Biochemist: A tryptophan near the end of our target, a DarT domain-containing protein, meets the tail of an 88-residue minibinder.

The target is: MSTPITYNLNPVKGLIFRITHRDNILWILDHGLHCPNGTVFDHNFVPIGNPELIDRRHHREVPIPPGGVLGDYVPFYFTPYSPMMYNIKTGYGGVKKRRNDEIVVLVSSLHQVAKEQRKFVFTDRHAYLRAANFYNNINDLNLVDFKLLRSRDFSRDVEDPEKIERYQAEALVHQSLPVQALLGIVCYTKAVADEVQSVLRVRKITMRTLVKPSWYF

The starting binder is: GRKMTREEVKQKIKEALEEARGIDDNEPDHLADAIAAVIRLFVFMLMFNQGPTEEQAEQLVKDILKELGVKNIKRYMKSRREDDFKDF

How are swaps in the binder judged?

Structural biologist: Every structure and effect here comes from a computed prediction of the interface, not a measurement.

Biochemist: Does Asn26Tyr + Arg40Glu + Met45Phe bind better or worse than the start?

Structural biologist: Far worse, by prediction. Arg40 lies against target Tyr81, near the like-charged Arg152, Met45 grazes target Tyr86, and Asn26 has no steady partner. Glutamate should ease the repulsion, but no reliable pose emerges to explain the loss.

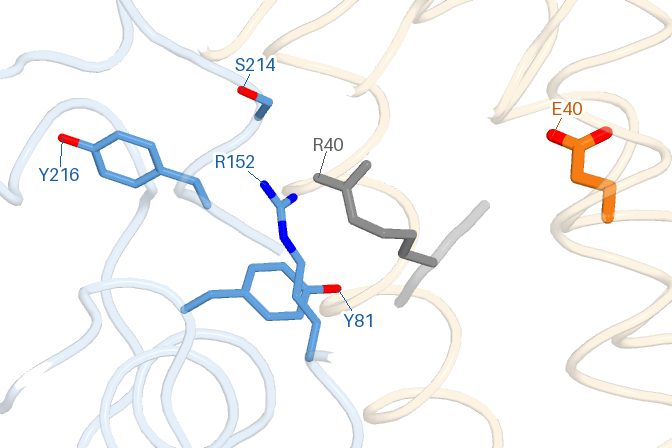
Arg40Glu on the earlier pose, with the old side chain gray, the new orange, and target Tyr81 and Arg152 blue. Throughout, dashed lines are the polar contacts of just the one model drawn; the description keeps to bonds found in a majority of the models.

Biochemist: With Phe44Lys + Phe48Val + Asp84Gly, do we lose affinity?

Structural biologist: No, predicted affinity holds, and the start stays the running best. Val48 leaves target Tyr86 while Lys44 reaches it, and Gly84 loses a salt bridge to target Arg152. New contacts elsewhere may compensate.

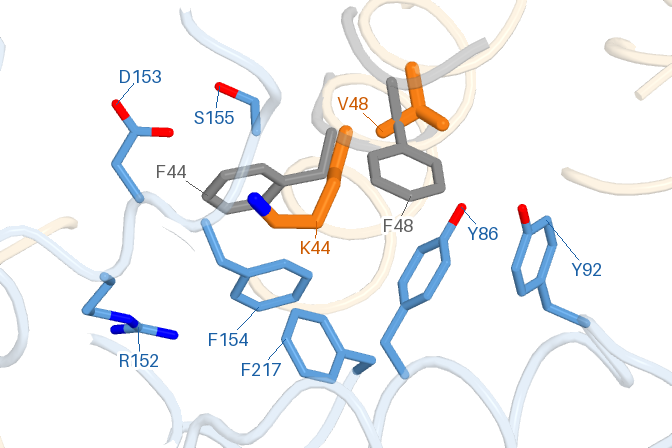
Phe44Lys + Phe48Val, with target Tyr86, Phe154 and Phe217.

Biochemist: Arg81Leu: keep or toss?

Structural biologist: Either; modelled binding is about the same, so arginine stays. It has no steady contact from helix 4, and leucine only brushes target Arg152.

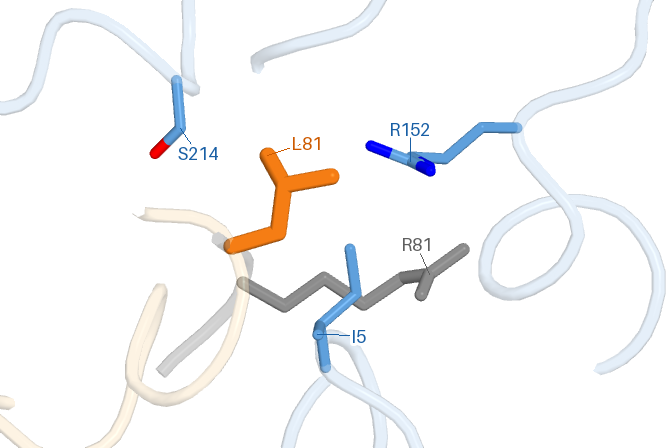
Arg81Leu overlaid on the new pose, with target Arg152 and Ser214.

Biochemist: How would you classify Ala37Met's effect on binding?

Structural biologist: Decreased, in the prediction. This helix 2 alanine just reaches target Phe217. Methionine may be too bulky, though its placement is uncertain.

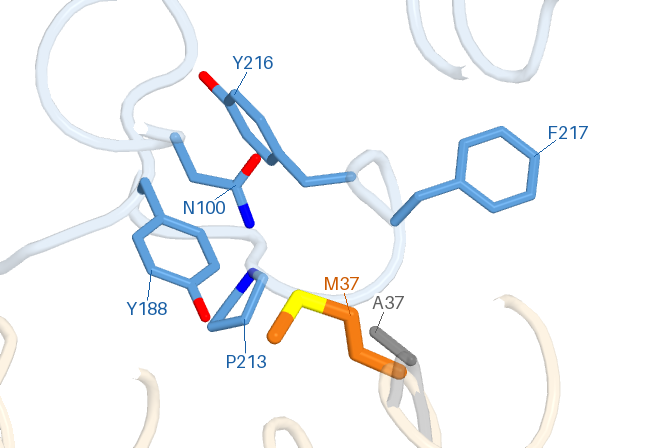
Ala37Met on the earlier pose, with target Pro213 and Phe217.

Biochemist: Is Leu41Phe better or worse?

Structural biologist: Worse; predicted binding drops. Leucine nestles against target Tyr86, Lys89 and Phe217. A rigid ring may fit badly, but there is no dependable pose to check.

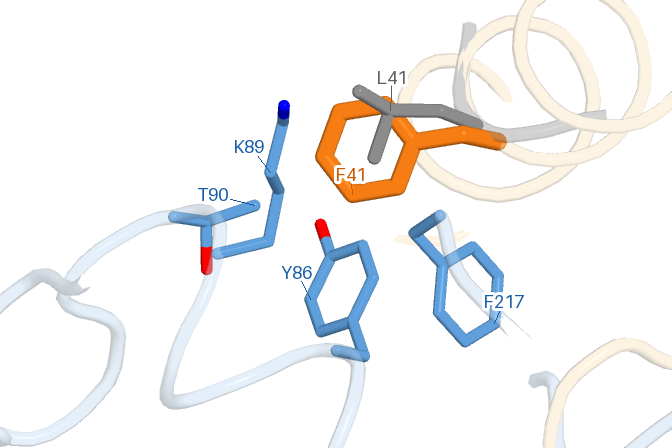
Leu41Phe on the earlier pose, with target Tyr86, Lys89 and Phe217.

Biochemist: Does Glu19Trp + Met47Ser + Phe88Thr cost affinity?

Structural biologist: Yes, expected affinity falls sharply, leaving the pose unsettled. Glu19 and Met47 make little contact, whereas the terminal Phe88 sits among target Leu15, Val107, Leu183, Val186, Leu210 and Trp215. Losing that hydrophobic anchor is plausibly costly, though this trial doesn't isolate it.

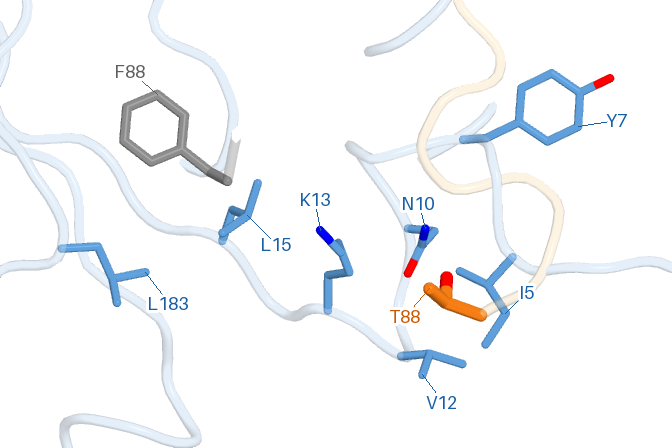
Phe88Thr on the earlier pose, with target Leu15 and Leu183.

Biochemist: Keep or toss Asp33Lys + Arg40Phe + Arg81Lys?

Structural biologist: Toss; computed binding worsens. Asp33 rests on target Pro213 and Arg40 on target Tyr81, while Arg81 is free. With no trustworthy new pose, the cause stays open.

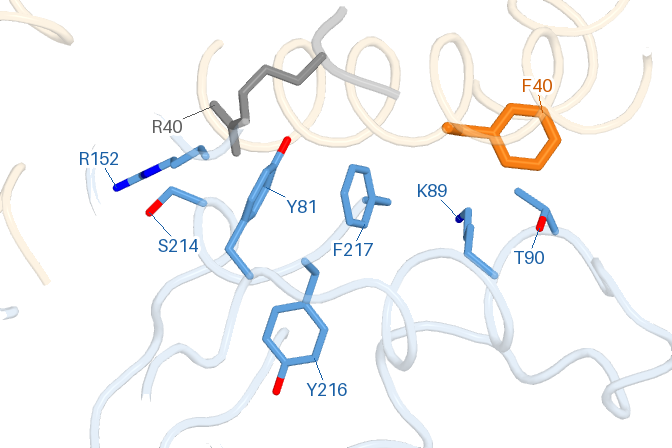
Arg40Phe on the earlier pose, with target Tyr81 and Arg152.

Biochemist: What does Asp33Leu + Arg40Ser + Lys86Ser do to binding?

Structural biologist: It is predicted to decrease. The same two helix 2 positions change, along with a tail lysine that skims target Asn8. The new contacts are too uncertain to assign blame.

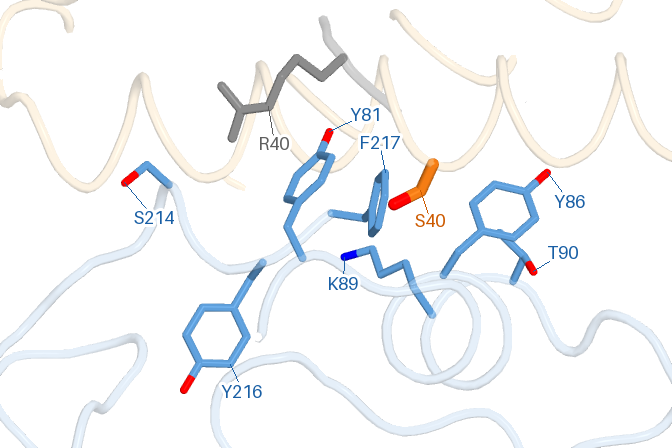
Arg40Ser on the earlier pose, with target Tyr81 and Phe217.

Biochemist: Is Met47Tyr + Phe85Leu + Asp87Val better or worse?

Structural biologist: Far worse, as modelled, with no clear pose. Phe85 contacts target Leu9, Phe17, Pro80 and Trp215, Asp87 pairs with target Arg208 and Lys212, and Met47 grazes target Ser155. Valine cannot form those salt bridges, which may contribute.

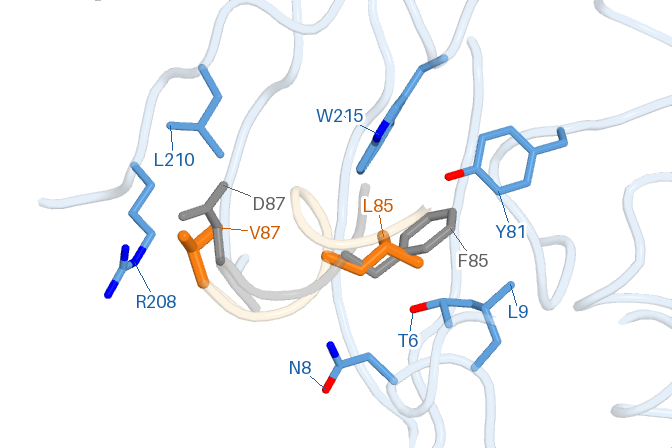
Phe85Leu + Asp87Val, with target Leu9, Arg208 and Trp215.

Biochemist: Do we lose affinity with Asp33Asn + Leu41Trp + Met47Leu?

Structural biologist: Yes, predicted affinity falls. Again a ring replaces the leucine beside target Tyr86 and Phe217, suggesting crowding, but the accompanying swaps and doubtful pose limit that inference.

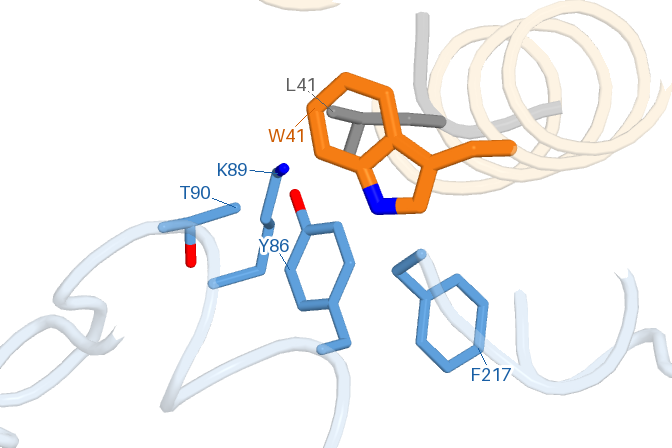
Leu41Trp, with target Tyr86, Lys89 and Phe217.

Biochemist: Asn26Asp + Ala37Leu + Glu82Ile: keep or toss?

Structural biologist: Toss; modelled binding weakens. Of the original three, only Ala37 touches the target. The new pose is unresolved, but limited room near target Phe217 would fit both leucine and methionine faring poorly.

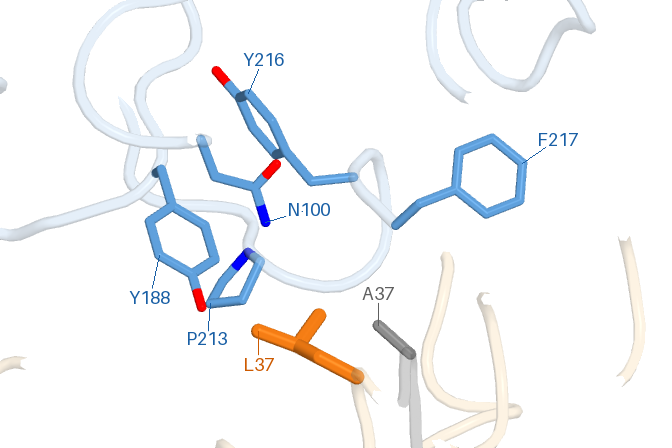
Ala37Leu, with target Pro213 and Phe217.

Biochemist: How does Arg80Tyr classify?

Structural biologist: Predicted binding is essentially unchanged, so the start remains the running best. Either side chain merely skims target Arg152, suggesting a peripheral position.

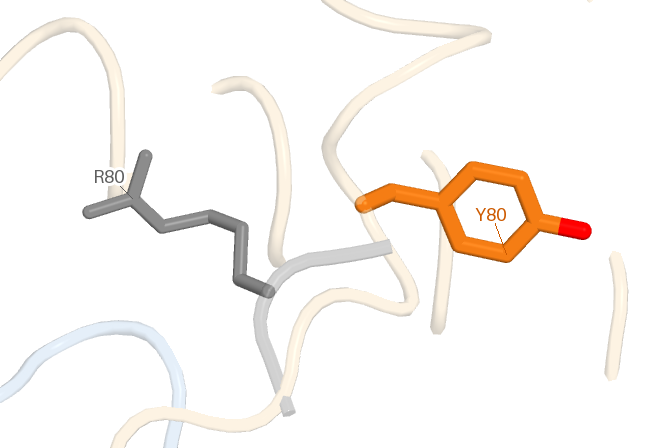
Arg80Tyr, with the old binder laid onto the new pose.

Biochemist: Is Ala34Arg + Arg40Ser + Asn49Glu better or worse?

Structural biologist: Far better, by prediction, and it becomes the running best. Arg34 lies along target Tyr188 and Pro213, where alanine hardly reaches. Ser40 hydrogen-bonds to target Tyr81 and removes the repulsion with target Arg152. Glu49 turns a light touch on target Tyr86 into a hydrogen bond. Any could help, though Arg40Ser also appears in a losing combination.

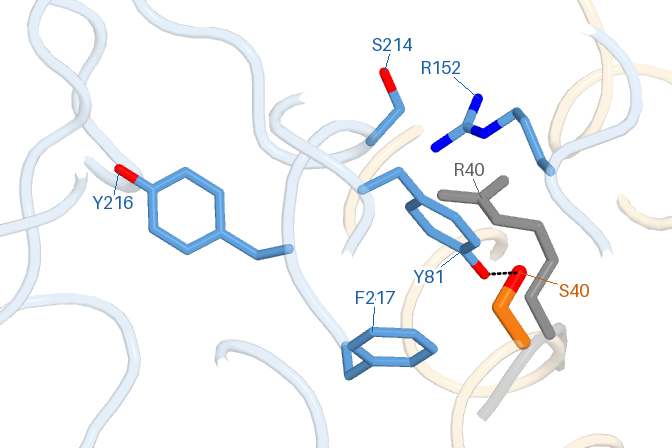
Arg40Ser, with target Tyr81, Arg152 and Phe217.

Biochemist: Does adding Gly51Trp lose affinity?

Structural biologist: Yes, computed affinity falls steeply. Neither residue steadily touches the target, so contacts don't explain it. Perhaps the loop after helix 2 needs glycine's backbone freedom.

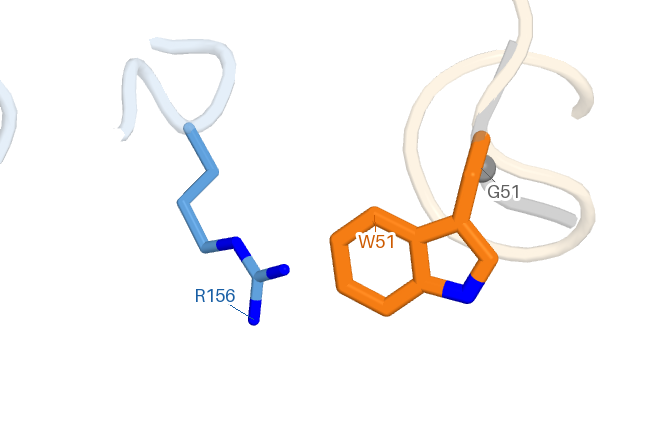
Gly51Trp, with target Arg156.

Biochemist: Keep or toss Phe85Ile?

Structural biologist: Toss; predicted binding worsens. Isoleucine retains target Leu9, Pro80 and Trp215 but misses Phe17, and binder Ser40 loses its hydrogen bond to target Tyr81. Its shape may suit the pocket less well.

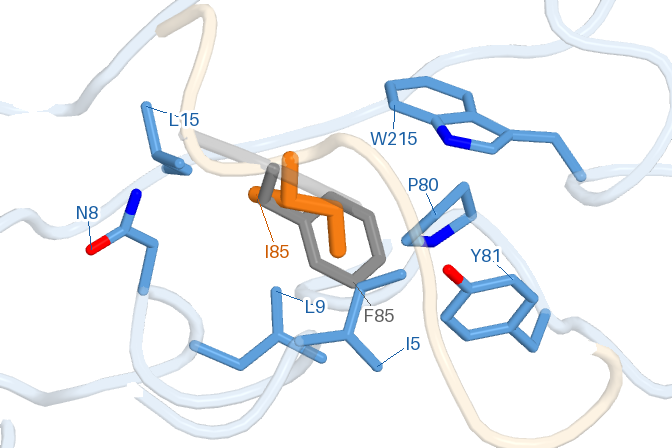
Phe85Ile, with target Leu9, Pro80 and Trp215.

Biochemist: Is binding increased, decreased or unchanged with Ser79Ile?

Structural biologist: Increased, as modelled, giving a new running best. Serine has no steady partner, while isoleucine brushes target Arg152 and Ser214. That explains little, though the tail may settle better, with Phe85 now reaching target Tyr81.

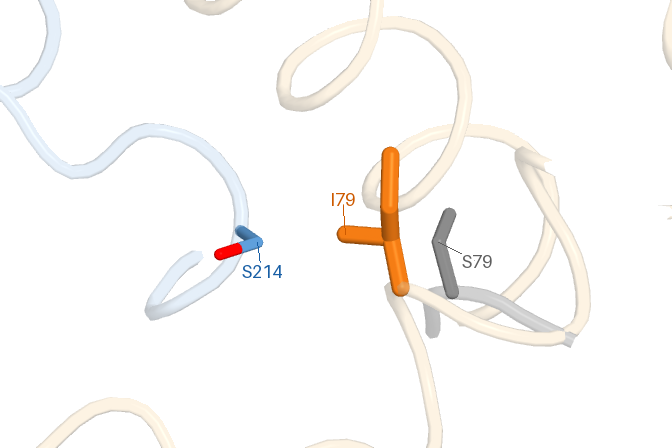
Ser79Ile, with target Ser214.

Biochemist: Is Phe48Met + Arg81Lys + Phe85Val better or worse?

Structural biologist: Neither; predicted binding is similar, and none is carried forward. Met48 preserves the contact with target Tyr92, and Lys81 gains a backbone hydrogen bond to target Tyr7. Val85, unlike isoleucine, retains target Phe17, so the ring seems dispensable in this combination.

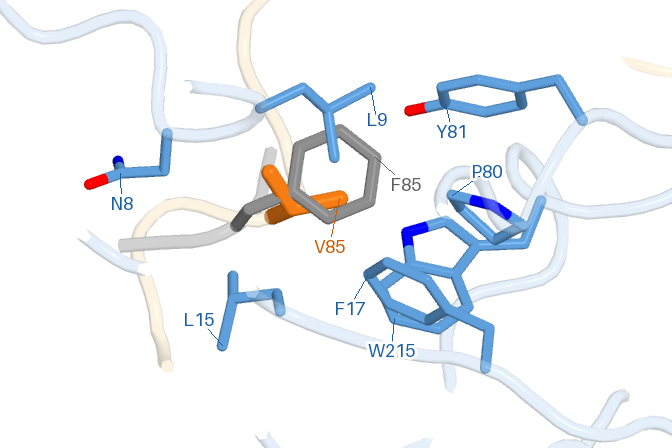
Phe85Val, with target Leu9, Phe17 and Trp215.

Biochemist: Does Asp33Gly + Glu54Lys + Asp83Gly cost affinity?

Structural biologist: No, expected affinity rises, and all three are kept. Gly33 trades packing against target Pro213 and Ser214 for a backbone-to-backbone hydrogen bond with that serine. Lys54 removes a like charge near target Asp153 and hydrogen-bonds to target Ser151's backbone. Gly83 exchanges contacts with target Tyr7 and Asn8 for backbone hydrogen bonds to target Tyr81 and Trp215. Closer backbone approach and better charge matching may both help.

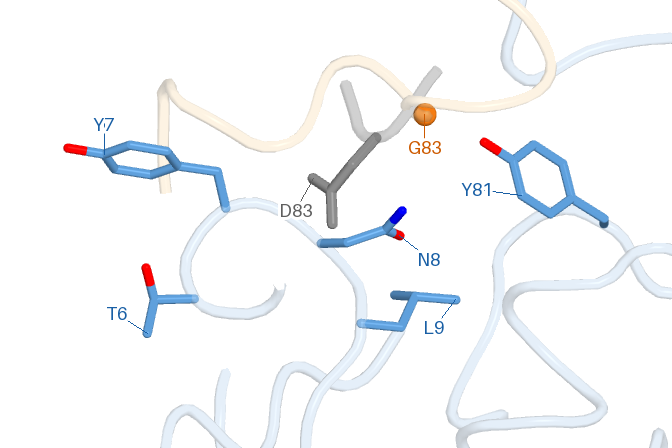
Asp83Gly, with target Tyr7, Asn8 and Tyr81.

Biochemist: Which design ranks best overall?

Structural biologist: The one carrying Asp33Gly + Ala34Arg + Arg40Ser + Asn49Glu + Glu54Lys + Ser79Ile + Asp83Gly, predicted to bind far better than the start, with a confidently modelled interface.

Its sequence is: GRKMTREEVKQKIKEALEEARGIDDNEPDHLAGRIAAVISLFVFMLMFEQGPTKEQAEQLVKDILKELGVKNIKRYMKIRREGDFKDF

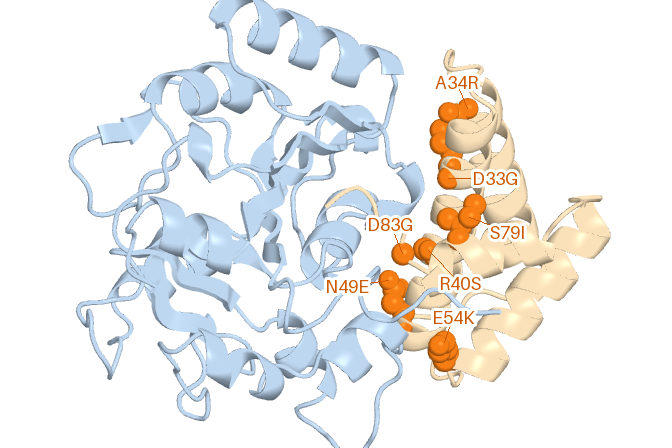
The final complex, with the target pale blue, the binder pale orange and side chains differing from the start as orange spheres.

Biochemist: So what does this target want from a binder?

Structural biologist: The predictions favor two gripping surfaces. The binder's tail sets hydrophobic Phe85 and Phe88 around target Trp215, with acidic Asp84 and Asp87 beside target Lys212. Helix 2 offers small Ala37, aliphatic Leu41 and aromatic Phe44 to the patch around target Tyr86 and Phe217, although binder positions 44, 48 and 84 tolerate a joint change.

In combination, the predictions also favor glycines at binder positions 33 and 83, long Arg34, small polar Ser40, hydrogen-bonding Glu49 and positive Lys54, while Ile79 helps as a single swap. They argue against bulk at 37, rings at 41, tryptophan at 51, isoleucine at 85, and combinations that remove Phe88 or Asp87.